Tuning a nanobody against a Streptomyces cupin

The target is a cupin domain-containing protein from Streptomyces, and the sequence here may be just one domain of it.

Target sequence: MTDHDAHDAPPVESAARTESPHTSLGTLIQEHLRRAASSPAGLSIAALPTGQLGLLTQHLVALRAGASLPDHENPGDATVLVLRGKVEVRTGTDFWTGTTGELLVVPPARHSLEAVEEAAVLLSVVKAR

Starting nanobody: EVQLVESGGGLVQPGGSLRLSCAASDYSFSDYSMGWYRQAPGKGREFVAAINYRGSTNYADSVKGRFTISRDNSKNTVYLQMNSLRAEDTAVYYCAAEEVFRPGEIYWGQGTQVTVSS

Structure prediction before any mutation:
Amino acid sequence: MTDHDAHDAPPVESAARTESPHTSLGTLIQEHLRRAASSPAGLSIAALPTGQLGLLTQHLVALRAGASLPDHENPGDATVLVLRGKVEVRTGTDFWTGTTGELLVVPPARHSLEAVEEAAVLLSVVKAR
Amino acid sequence: EVQLVESGGGLVQPGGSLRLSCAASDYSFSDYSMGWYRQAPGKGREFVAAINYRGSTNYADSVKGRFTISRDNSKNTVYLQMNSLRAEDTAVYYCAAEEVFRPGEIYWGQGTQVTVSS
């Protein structure tokens, strides 16, 4: 796969833009890992379709090894499901690790996510009212 | 919104070295992940090296061990040290910037020519 346009940044697009409510995570993981491998940040993020109320958000986050999402606070409850690889979630001096199939409950403090190896995660956030 | 200006390209013999620089115009440079890409005649643009906002680096297999990416946030500059250059490294090299909070929005420089020839 090659970039063919020197002046365009690829947009971040939802996989469900024109499709049924079903989403193939396996297909998205492969595509977004490829995008992450050649991006300056080592990240590729896809917003996934969720319910109409806008309270639940879900993102597929693909990371090359050593890439990280920056420190941030969630606007509500959040979990990280590891779909591939191994990641670490840090807050201050504490950290938690997860590998494929593990679900991490994100602490309420500022935290970051780092890929210990090439990884893909499902980040789910339910916004507080 | 970030403007990128590359320099340091030129003609060099096989086995030689060059150091590319890319100066960025944005005071929030430390919030950017930076990369180098190249495009040879008749080919698509390919990834060369990246350094994220925290300093973690990644390299294409074809350049590992020969090229080193680094950054100096006090000078808003990213560098590519290119050693043991080969004819197949001949290309226009582009600097790229991606703000950490706006993934997928990549800003490009105008490019600098690197030619490896005896």

The site on the target takes in helix residues Ala37 and Ser38, a loop from Ser39 to Ala41, strand residues Leu43, Ile45 and Glu114, and a stretch of loop and strand from Arg64 to Pro70. Numbering runs sequentially along each chain, with no antibody scheme.

Every structure and every verdict on binding here is a computed prediction, not a measurement. Each variant is built on the current lead, the best design so far, and compared with it.

1. What does M34F do in the nanobody's CDR1? It ranks better and becomes the current lead. Like the methionine, Phe34 only grazes the target's Pro40. Elsewhere, the binder's Ser56 gains hydrogen bonds to target Arg64 through its backbone and side chain, while binder Ile106 leaves Pro40. The benefit is probably indirect, perhaps from a shift in how the loops sit.

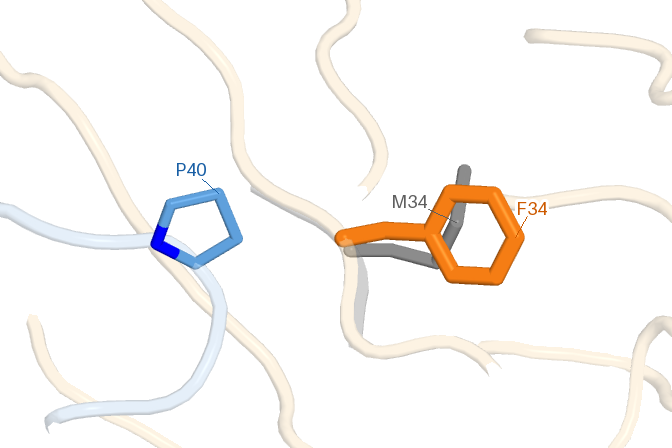
M34F beside target Pro40, with the old side chain in gray, the new one in orange and target residues in blue. The close-ups each come from a single predicted structure, whose polar contacts are dashed; a bond that most other predictions lack is treated as absent in the text.

2. How does S56V fare in CDR2? This variant ranks worse. The serine's hydrogen bonds to target Arg64 disappear, and valine merely brushes target Gly66. Valine has no hydroxyl to offer an arginine, which likely explains the drop.

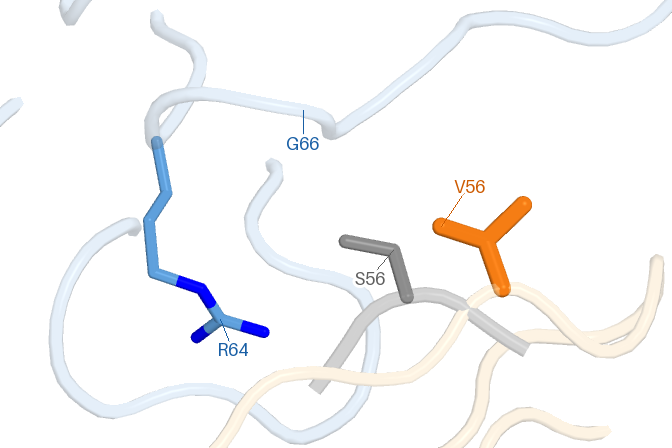
S56V with target Arg64 and Gly66.

3. What about Y53F+V100P, in CDR2 and CDR3? The pair ranks about the same, so the lead stands. Phe53 gives up the tyrosine's hydrogen bond to target Ser68 but packs against that residue and Pro70. Pro100 rests on Pro70 as valine did. Nonpolar contact seems sufficient here, though the substitutions could be offsetting each other.

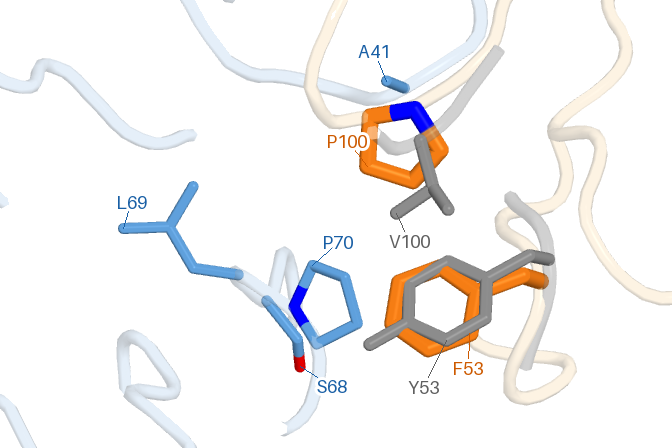
Y53F+V100P with target Ala41, Ser68, Leu69 and Pro70.

4. How does a longer polar side chain, S56Q, compare? It ranks worse than the current lead. Gln56 hydrogen-bonds to the backbone of target Gly66, and binder Arg54 gains a bond to target Ser68, but position 56 loses its hold on Arg64. Polarity alone is apparently not enough, and serine's short reach may matter.

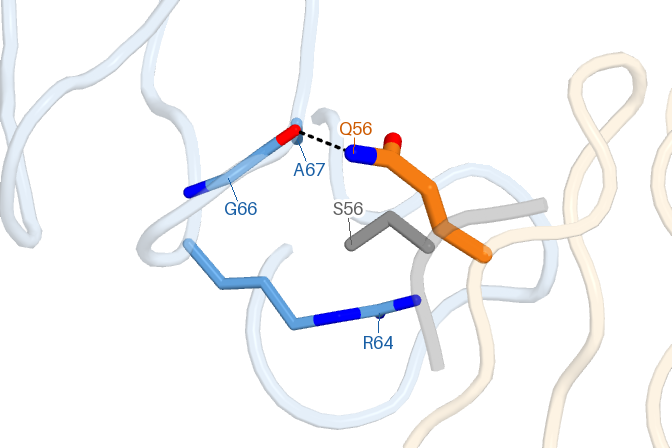
S56Q with target Arg64, Gly66 and Ala67.

5. What happens with A96P, at the base of CDR3? The ranking is far worse, and no reliable complex is predicted. Ala96 has only a glancing contact with target Pro40, so lost contact explains little. Proline lacks a backbone NH and may distort the strand that launches the loop.

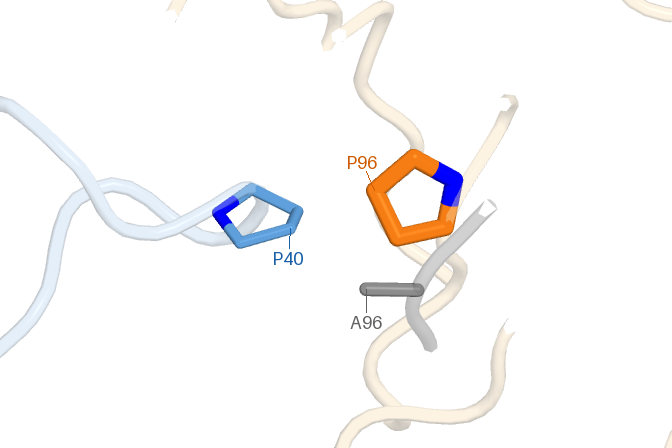
A96P near target Pro40.

6. Does F101M in CDR3 change the picture? It ranks about level and is not kept. Methionine lies against target Pro70 just as phenylalanine does, suggesting that this contact needs no aromatic ring. The binder's Asn52 and Ser56 also pick up contacts with target Gly66, without a net gain.

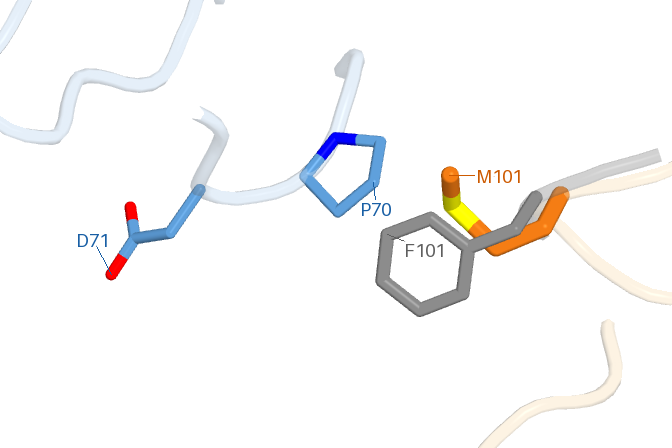
F101M with target Pro70 and Asp71.

7. What comes of E99H, also in CDR3? It ranks better and joins M34F in the current lead. Neither glutamate nor histidine touches the target consistently. Binder Asn52 gains a hydrogen bond to the backbone of target Gly66, but that also appeared with F101M, so the contacts do not settle the cause. Removing a negative charge may play a part.

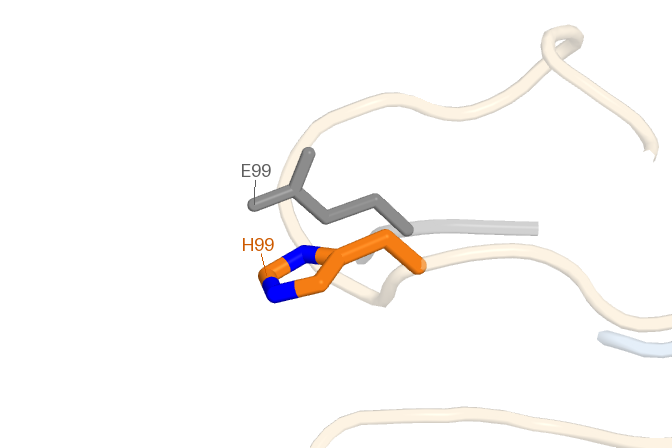
E99H, with no target residue close enough to be drawn.

8. How does S33W in CDR1 turn out? Far worse is where it ranks, with no trustworthy binding pose. The small serine fits against the target's Pro40 and Ala41. Tryptophan's double ring probably cannot be accommodated so close to that loop.

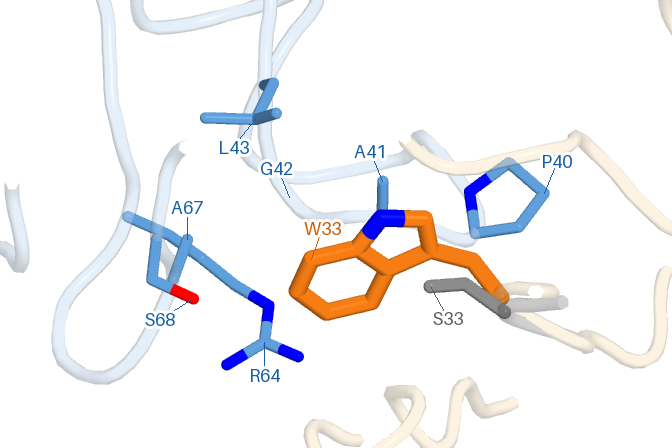
S33W laid onto the earlier design's pose, with target residues including Pro40, Ala41 and Leu43.

9. And R54Y in CDR2? This variant ranks far worse, and its placement on the target is uncertain. In the current lead, Arg54 forms a salt bridge with target Glu114. Tyrosine cannot supply the positive charge, a plausible reason for the decline.

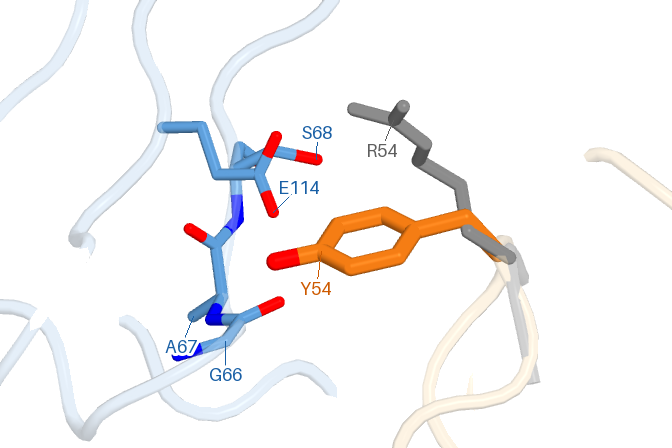
R54Y laid onto the earlier design's pose, with target Gly66, Ala67, Ser68 and Glu114.

10. What is the effect of A50L, at the start of CDR2? It ranks far worse, leaving no dependable model of the complex. Ala50 sets its methyl group against target Pro40. Leucine is also nonpolar but considerably larger, so crowding is the likely problem.

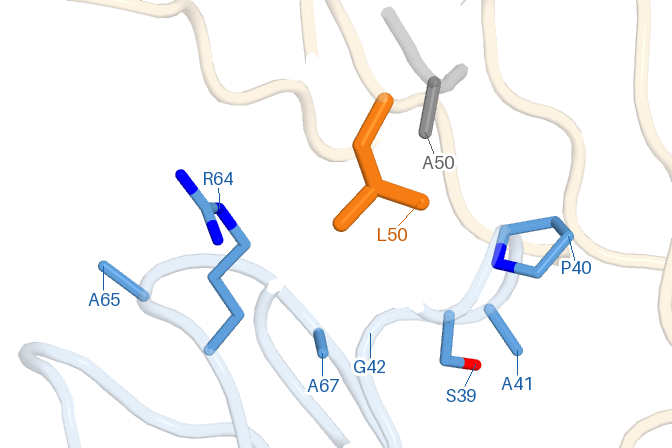
A50L with target residues including Pro40, Ala41 and Arg64.

11. Where does S56I land? It ranks worse. Isoleucine keeps the packing that Ser56 now makes on target Gly66 but loses the hydrogen bonds to Arg64. Binder Asn58 also lets go of the backbone of target Ala37. As with valine, a branched hydrocarbon looks ill suited to this polar spot.

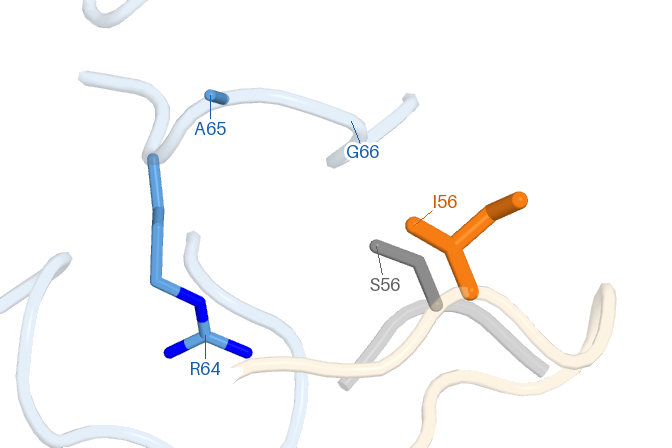
S56I with target Arg64, Ala65 and Gly66.

12. What do A50S+S56D do together? They rank far worse, and no convincing pose emerges. Serine puts a hydroxyl where alanine meets the nonpolar ring of target Pro40, and aspartate replaces the serine that bonds to target Arg64. An acid might seem a natural partner for arginine, but this pair cannot show whether one substitution or both cause the damage.

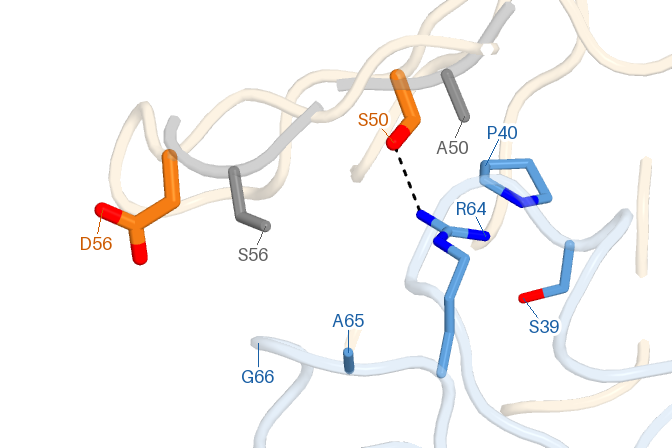
A50S+S56D with target residues including Pro40, Arg64 and Gly66.

13. How about R54K+S56Y? The combination ranks worse. Lys54 preserves the salt bridge to target Glu114. Tyr56 packs against target Gly66 without bonding to Arg64, and binder Asn52 loses its bond to the Gly66 backbone. The other position 56 results make tyrosine the likelier cause, although lysine is not tested alone.

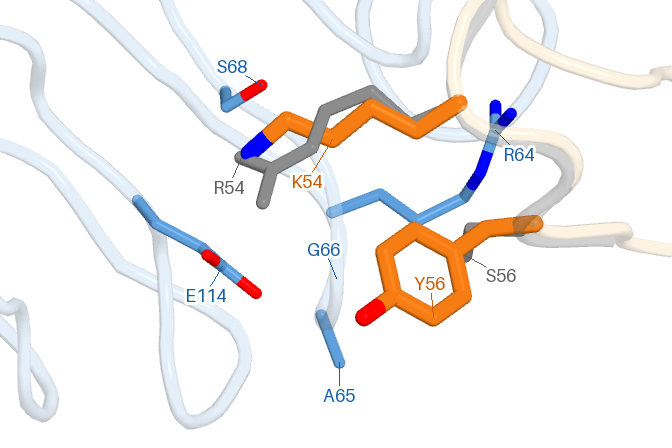
R54K+S56Y with target residues including Arg64, Gly66 and Glu114.

14. What if the side chain is removed, with S56G? The variant ranks worse. Glycine makes no lasting contact with the target, and the bond from binder Asn52 to target Gly66 goes too. Bulk therefore cannot be the whole story at position 56, and the serine hydroxyl itself seems to contribute.

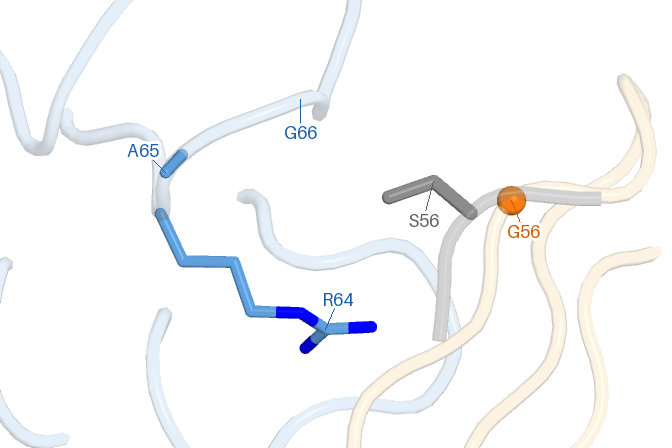
S56G with target Arg64, Ala65 and Gly66.

15. How does CDR3 respond to E98S+V100T? The design ranks far worse and has no reliably predicted pose. Glu98 lies along target Pro40 and hydrogen-bonds to the backbone of Ala41, a reach serine probably lacks. Threonine brings a hydroxyl to valine's nonpolar contact with target Pro70. Either change could be responsible.

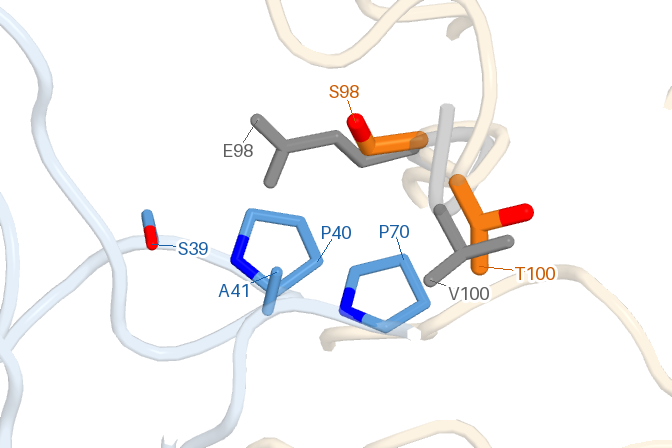
E98S+V100T laid onto the earlier design's pose, with target Ser39, Pro40, Ala41 and Pro70.

16. What follows from N52L in CDR2? It ranks far worse. Leucine trades the asparagine's hydrogen bond to the target's Gly66 backbone for packing on Ala41 and Ala67. Binder Glu98 gains packing on Ala41, while binder Ala50 comes away from Pro40. The added nonpolar contact apparently cannot make up for the lost bond and the disturbed fit.

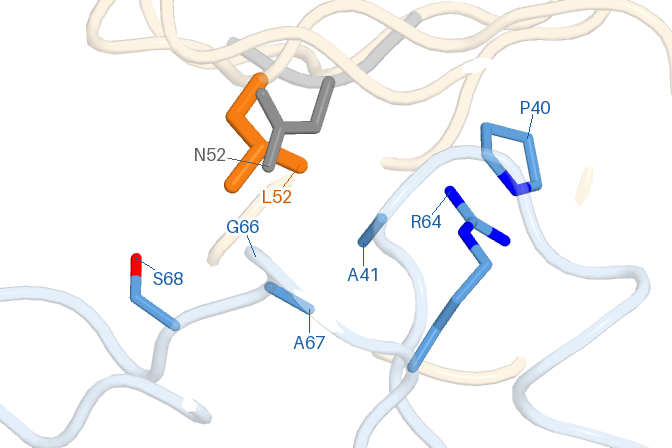
N52L with target residues including Pro40, Ala41, Gly66 and Ala67.

17. What does S28T+P103I do, across CDR1 and CDR3? The pair ranks better, and both substitutions are kept. Position 28 has no stable target contact as either serine or threonine. Pro103 rests on target Ile45, whereas Ile103 reaches Leu43 as well. Fuller coverage of this hydrophobic patch is a reasonable explanation, but neither substitution is isolated.

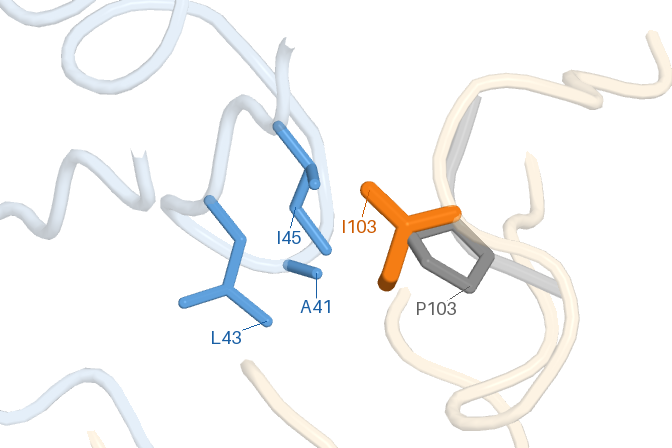
S28T+P103I with target Ala41, Leu43 and Ile45.

The best design overall carries S28T+M34F+E99H+P103I. It ranks far better than the start, and its interface is predicted with confidence.

Final sequence: EVQLVESGGGLVQPGGSLRLSCAASDYTFSDYSFGWYRQAPGKGREFVAAINYRGSTNYADSVKGRFTISRDNSKNTVYLQMNSLRAEDTAVYYCAAEHVFRIGEIYWGQGTQVTVSS

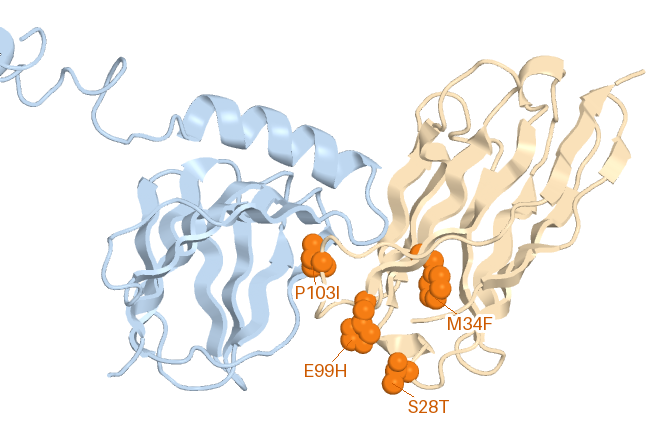
The whole final complex, with the target in pale blue, the binder in pale orange and side chains that differ from the start as orange spheres.

So what does this target want? The predictions favor a close fit around its Pro40 and Ala41, with small side chains at binder positions 33 and 50 and the longer Glu98 reaching the Ala41 backbone. Binder Tyr37 and Ile106 also meet Pro40 in the final model, while Tyr37, Phe47 and Asn58 engage the helix at target Ala37 and Ser38, though none of those four binder residues is varied.

Along the target's Arg64 and Gly66, the predictions favor compact hydrogen-bonding residues, namely Ser56 and Asn52 on the binder. A positive charge at position 54 appears to suit target Glu114. Nonpolar surfaces suit the rest: binder positions 53, 100 and 101 cover target Pro70 with some freedom of choice, and Ile103 spans Leu43 and Ile45. Phe34 and His99 are favored too, with little or no direct contact.

The predictions argue against bulk at binder positions 33 and 50, proline at 96, leucine at 52, tyrosine at 54 and every tested replacement of Ser56.